A protein surface that mixes charged and greasy side chains poses an awkward chemical problem: a binder has to cover the nonpolar parts without stranding a charge away from water or a partner. Here the surface belonged to an XRE family transcriptional regulator from Pseudomonadota, and the binder was a nanobody.

Target sequence: MRMRSELMMSLDDLIKKKAWTQAEAARHLGITQPRVSELVNGKIQLFSLDQLMTLLARAGYRVEMKVKKIRAQKRAA

Starting nanobody: QVQLVESGGGLVQAEGSLRLSCLVSGDVYSLGRAGWYRQAPGKQREFVARILSDYASLYADSVRGRFTISKDNSKKTLYLQMGSLQPEDTAVYYCRLLYSGDYWGQGTQVTVSS

Here is the predicted structure of the unmutated complex.
Amino acid sequence: MRMRSELMMSLDDLIKKKAWTQAEAARHLGITQPRVSELVNGKIQLFSLDQLMTLLARAGYRVEMKVKKIRAQKRAA
Amino acid sequence: QVQLVESGGGLVQAEGSLRLSCLVSGDVYSLGRAGWYRQAPGKQREFVARILSDYASLYADSVRGRFTISKDNSKKTLYLQMGSLQPEDTAVYYCRLLYSGDYWGQGTQVTVSS
Repeated sequence: MRMRSELMMSLDDLIKKKAWTQAEAARHLGITQPRVSELVNGKIQLFSLDQLMTLLARAGYRVEMKVKKIRAQKRAA
Repeated sequence: QVQLVESGGGLVQAEGSLRLSCLVSGDVYSLGRAGWYRQAPGKQREFVARILSDYASLYADSVRGRFTISKDNSKKTLYLQMGSLQPEDTAVYYCRLLYSGDYWGQGTQVTVSS
């Protein structure tokens, strides 16, 4: 849920910075206007991670992830 | 009160590299929503990169593969490593933090000569 929340906030920020109406956002993102409404209203449970990454890609953004083998490290008690 | 100070800009030849730093001061314990924007002369400010989590970052397509955003929470510093620089990367680069408010740095000039 946290990653989806961050991606949704990034899409919302993009829409606001572009000064898009919801209709314009729908056109640029390739989804319906009601779907844009769900997005900007933060209905996280209605969006998968893959869907959010696809929307970001359509807006010209790329998510880069690092997958690393985690070694045991000293932790603060 | 939160302040952001960018540094590391300058003049560089095409295909060169620069590393920008953004020092965050004030009552901030996480850089999780920090990022970089840029504004070329006569153009609107545009998104460059943002931290999403400790293992994920978001980039504009125009800088994909050439720029790397990173952070050091212990130093309260956000970085932008810029490689394969081209003249179209010439701009004022701004650090931005969305925390308890929307904070911007003063900007640092990057100029890429051909």

All structures and outcomes came from computation, and none was measured in an experiment. Numbering runs sequentially along each chain and follows no antibody scheme.

## Y59V

The Y59V mutant looked like a better predicted binder than the starting design. The start had no reliable pose, whereas V59 in CDR2 made a backbone hydrogen bond with target R62 and rested against target R62 and E64. With no earlier contacts to compare, the reason for the gain was unclear, since a backbone bond does not require valine. The swap was kept.

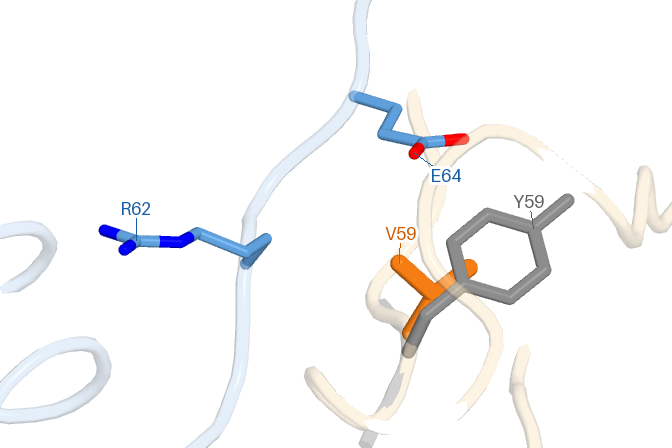
Y59V beside target R62 and E64, with the old side chain in gray, the new one in orange and target residues in blue. Throughout, dashed lines are the polar contacts of just the one model drawn; the text counts only contacts that most of the models share.

## Y55W and L58I

With Y55W and L58I, the nanobody was predicted to bind less strongly than the best design so far. In CDR2, Y55 had shared a backbone hydrogen bond with target K66, and L58 had nestled against target L56, Y61 and V63. The mutant could not be placed reliably. Isoleucine branches closer to the backbone and may have fitted that hydrophobic patch poorly, though the bulky tryptophan could also have been responsible.

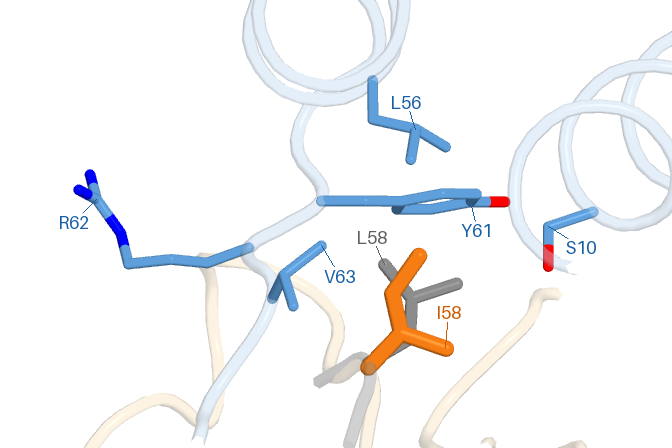
L58I with target S10, L56, Y61, R62 and V63.

## G32N and S53T

For G32N with S53T, predicted binding went up sharply. In CDR1, G32 had grazed target E6, and N32 only grazed target R2. In CDR2, threonine turned a faint contact with target M3 into proper packing. Its extra methyl group plausibly suited the nonpolar methionine, but neither swap was tried alone, so the credit could not be divided. Both were carried forward.

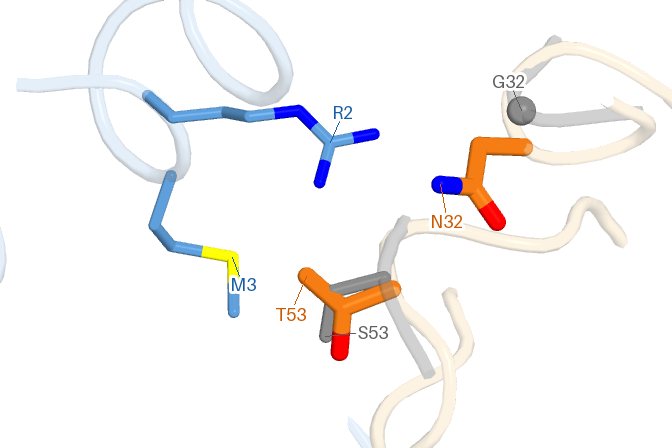
S53T and G32N near target R2 and M3.

## R96N

R96N came out as a better predicted binder than the best design so far. In CDR3, R96 had formed a salt bridge with target D13 while sitting close to the like charge of target K17. Neutral N96 just brushed that lysine.

Elsewhere, binder R50 switched its salt bridge from target E6 to D13, binder A56 and L98 gained packing on target M65 and D13 respectively, and binder L52 and T53 lost theirs on target M3. The swap probably relieved repulsion while another arginine took over the aspartate. It was kept.

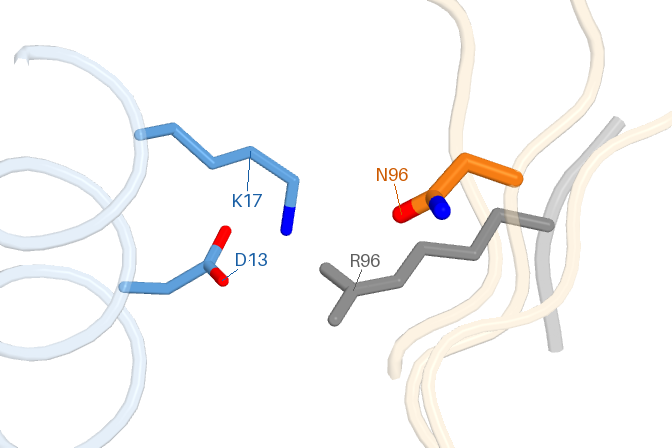
R96N next to target D13 and K17.

## L52D and Y55D

The mutant carrying L52D and Y55D was expected to bind far less strongly than the best design so far. Binder L52 had lain against target E6, L7 and V63, and Y55 had bonded to the backbone of target K66. No dependable pose remained. A carboxylate among two hydrophobic residues and a glutamate seemed the likely trouble, although this pair did not isolate it.

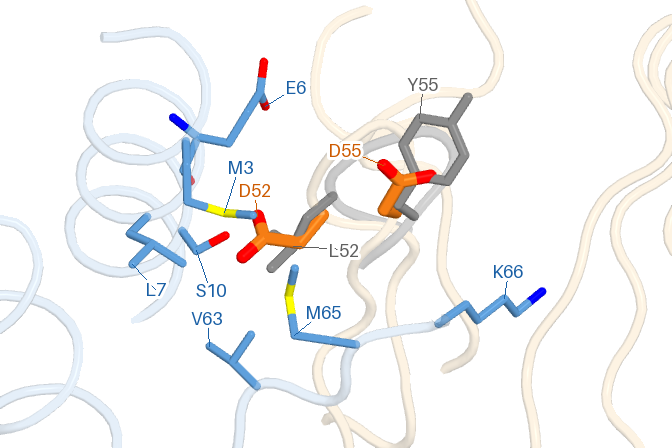
L52D and Y55D laid onto the earlier design's pose, with target residues including E6, L7, V63 and K66.

## V59Y

On reverting with V59Y, predicted binding stayed about level. Tyrosine kept the backbone bond to target R62 and the packing on target E64, while binder L58 gained contact with target R62. Valine's earlier advantage did not show in this background, perhaps because the intervening swaps now supported the pose. V59 stayed.

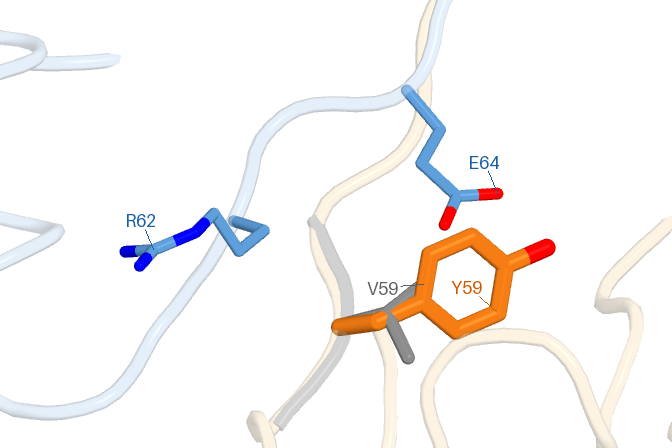
V59Y alongside target R62 and E64.

## V59I

In the model, V59I looked neither better nor worse than the best design so far. Isoleucine reproduced valine's backbone bond with target R62 and its contact with target E64. Three side chains had now performed alike, suggesting that this position worked mainly through its backbone, paired with the target strand. Valine was again retained.

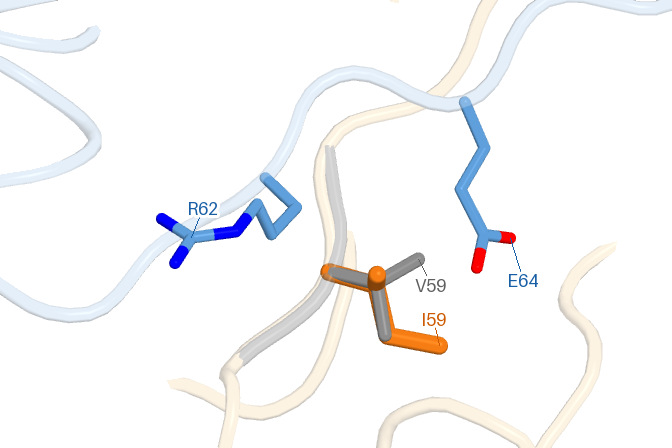
V59I against target R62 and E64.

## R50H and N96Q

Together, R50H and N96Q gave a mutant computed to bind far more weakly than the best design so far. H50 in CDR2 preserved arginine's hydrogen bond to target S10 but lost the salt bridge to target D13. Q96, like N96, hardly reached target K17, and binder L98 came off target M9.

Removing R50 also removed a like charge near target K17, so I suspect that its salt bridge was worth more than that repulsion cost. A contribution from Q96 could not be excluded.

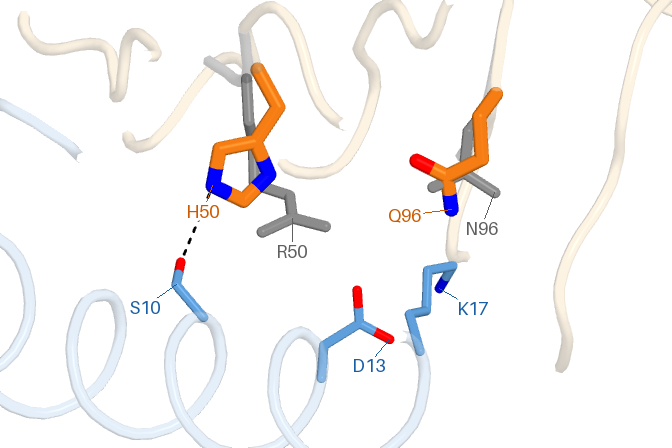
R50H and N96Q with target S10, D13 and K17.

## L58F and D102K

With L58F and D102K, predicted binding fell steeply. Binder L58 had occupied the patch of target L56, Y61 and V63, and D102 in CDR3 had paired with target K17 despite lying near target D13. The mutant had no trustworthy pose. The phenyl ring may have crowded the patch, the new lysine may have repelled target K17, or both.

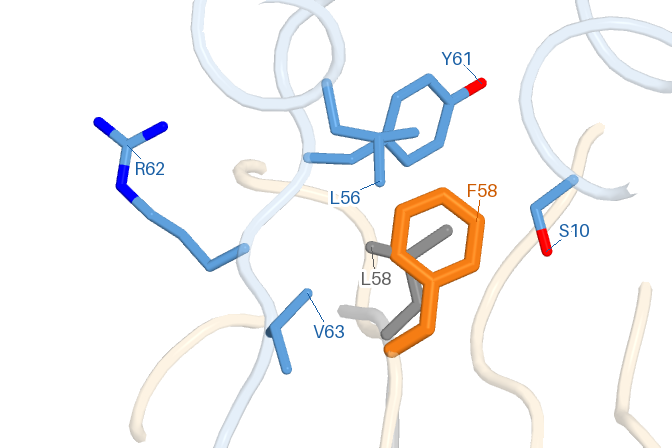
L58F among target S10, L56, Y61, R62 and V63.

## L52H

L52H alone looked like a far worse predicted binder than the best design so far. Leucine's packing against target E6, L7 and V63 gave way to an uncertain pose, and this time a single swap was responsible. Histidine is flat and polar, so it probably could not replace an aliphatic side chain tucked between the target's helix and strand.

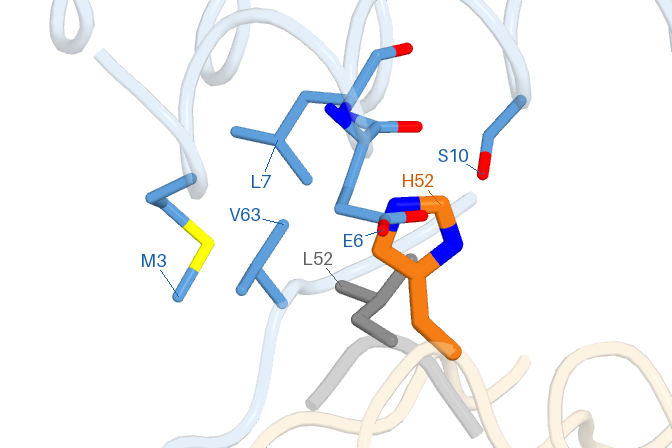
L52H with target M3, E6, L7, S10 and V63.

## L52V and D102Y

The L52V and D102Y mutant was modelled as binding much less strongly than the best design so far. V52 still met target E6 and L7 but no longer reached target V63. Y102 hydrogen bonded to target D13 and leaned on it, giving up the salt bridge to target K17. Valine may have been too short, or the lost charge pair too costly. Either way, the new tyrosine contacts did not compensate.

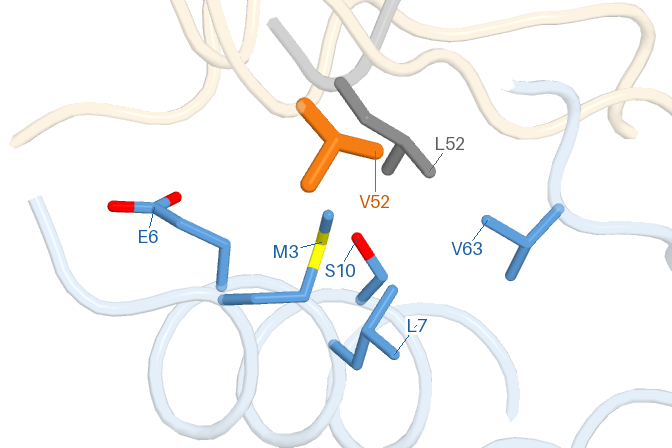
L52V amid target M3, E6, L7, S10 and V63.

## D102N

For D102N by itself, predicted binding went down. Asparagine is close to aspartate in size but carries no charge, and the salt bridge to target K17 dwindled to a glancing contact. The like-charge pairing with target D13 disappeared too, so the attraction to the lysine apparently outweighed that repulsion. D102 stayed.

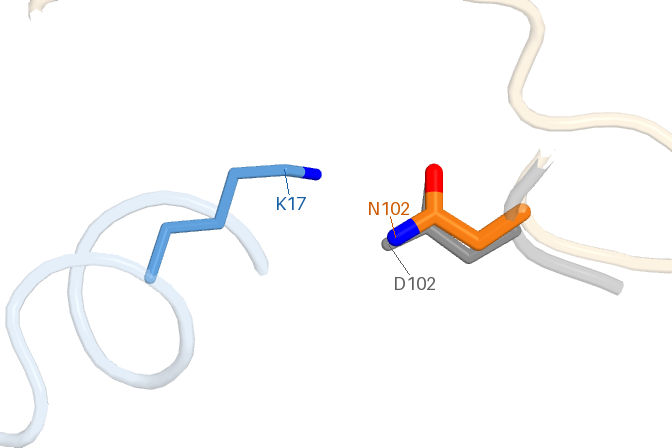
D102N beside target K17.

## S57Y and L58I

S57Y with L58I made a worse predicted binder than the best design so far. Y57 kept the backbone bond to target E64 and added packing on target E64 and K66, while binder R64 gained a salt bridge to target E64. I58 held on to target L56 and Y61 but traded target V63 for L7.

Added contacts were thus no guarantee of improvement. Both mutants containing L58I had fared worse, which hinted at a preference for leucine's shape without proving it.

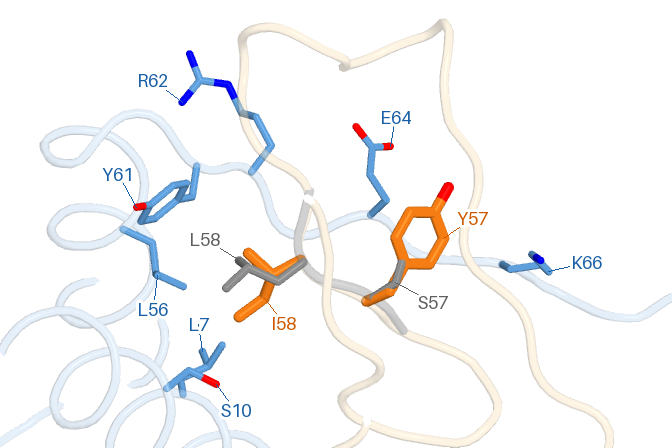
L58I and S57Y with target residues including L7, L56, Y61, E64 and K66.

## Y55D and S100G

With Y55D and S100G, the nanobody was predicted to bind more strongly than the best design so far. D55 retained the backbone bond to target K66 and added both packing and a salt bridge with target K68. Position 100 in CDR3 had no consistent target contact before or after. The new charge pair was the visible explanation, though glycine might have helped by changing the loop's flexibility. Both swaps were kept.

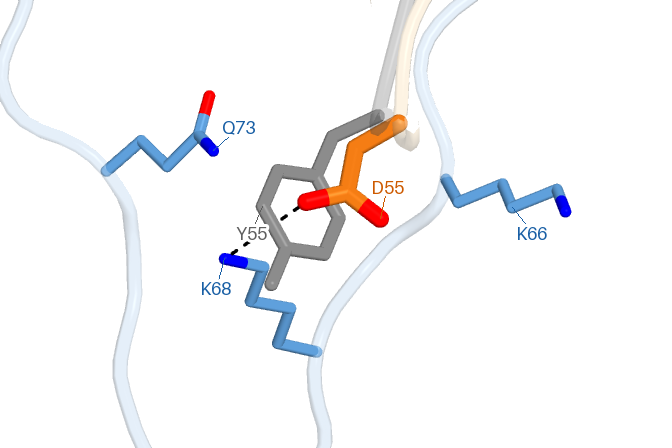
Y55D near target K66, K68 and Q73.

## D102N with D55 and G100 in place

When D102N was repeated in this background, predicted binding dropped sharply. Binder D102 had still been paired with target K17, close to target D13, and without its charge no convincing pose emerged. That reinforced the case for the salt bridge, but the contacts did not explain why the penalty was larger this time.

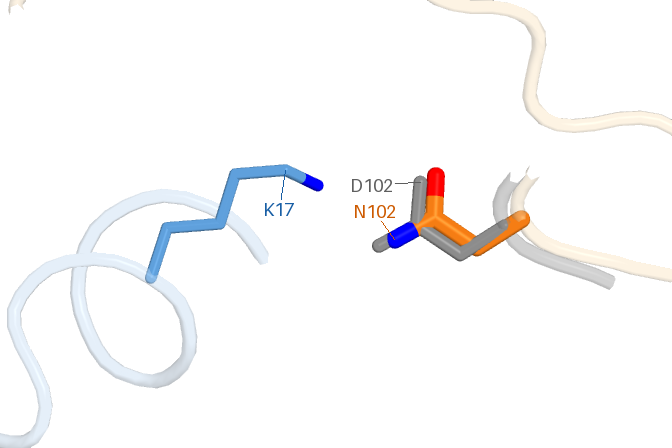
D102N laid onto the earlier design's pose, beside target K17.

## D55N

D55N looked about equal to the best design so far in predicted binding. N55 kept the backbone bond to target K66 but lost the packing and salt bridge with target K68. This argued against that charge pair as the main source of the earlier gain. A smaller polar residue at binder position 55, or the accompanying G100, may have mattered more. D55 was retained.

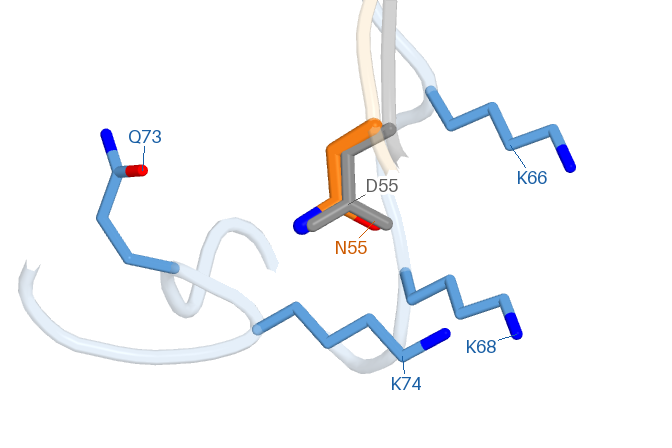
D55N with target K66, K68, Q73 and K74.

## L52E and D102N

The mutant combining L52E and D102N was expected to bind far more weakly than the best design so far. Binder L52 had sat against target E6, L7 and V63, and D102 had bridged to target K17. The mutant lacked a reliable pose. Glutamate seemed a poor match for leucine's surroundings, but D102N alone had already been very damaging, so this said little about L52E itself.

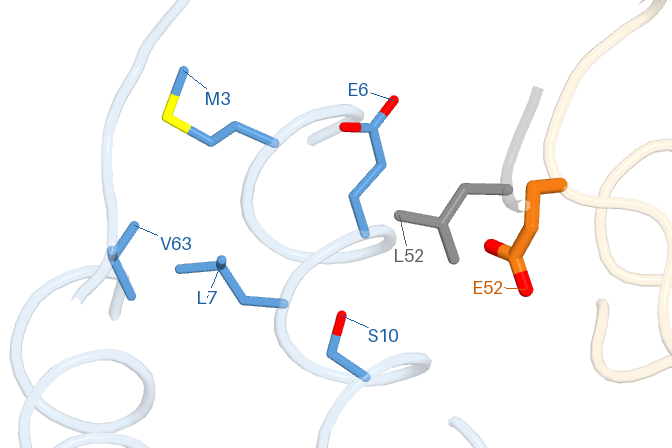
L52E facing target M3, E6, L7, S10 and V63.

## R33S and S57I

After R33S and S57I, predicted binding fell a long way. R33 in CDR1 had lain along target E6 and M9 and formed a salt bridge with that glutamate, while S57 had bonded to the backbone of target E64. The mutant could not be positioned with confidence. Serine has neither arginine's reach nor its charge, which could explain the loss, although isoleucine might also have disturbed the strand pairing.

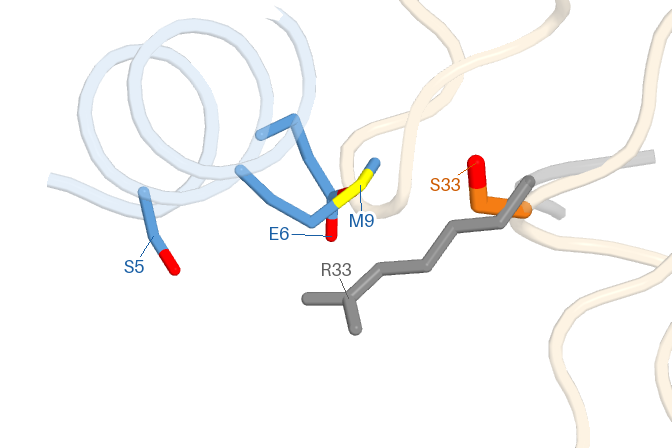
R33S laid onto the earlier design's pose, with target S5, E6 and M9.

## The resulting design and what the target favored

The best design overall came from the Y55D and S100G mutant, which also carried G32N, S53T, Y59V and R96N. It had a confidently modelled interface and was predicted to bind far better than the start.

Final nanobody: QVQLVESGGGLVQAEGSLRLSCLVSGDVYSLNRAGWYRQAPGKQREFVARILTDDASLVADSVRGRFTISKDNSKKTLYLQMGSLQPEDTAVYYCNLLYGGDYWGQGTQVTVSS

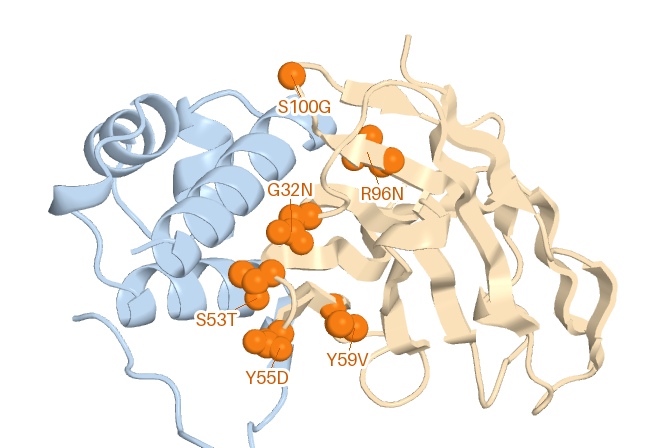
The whole final complex, with the target in pale blue, the binder in pale orange and side chains that differ from the start as orange spheres.

The predictions favored a binder that ran along the target's strand, with backbone bonds from binder positions 55, 57, 59 and 61 to target K66, E64, R62 and G60 respectively. Position 55 accepted aspartate or asparagine, and position 59 accepted valine, isoleucine or tyrosine once the pose was established. Leucine was favored at binder 52, against target L7 and V63, and at binder 58, against target L56, Y61 and V63, though the evidence for 58 came only from paired swaps.

Around that core, the models favored complementary charges: binder R33 with target E6, R50 with target D13 and, best supported, D102 with target K17. Framework residues added contacts that no swap tested, including Y37 and W104 on target K17, F47 on target Y61, and D61 paired with target R62.

The predictions argued against polar or shorter residues at binder 52, reshaping L58, removing those charge partners, and keeping arginine at binder 96, where neutral asparagine did better beside target K17.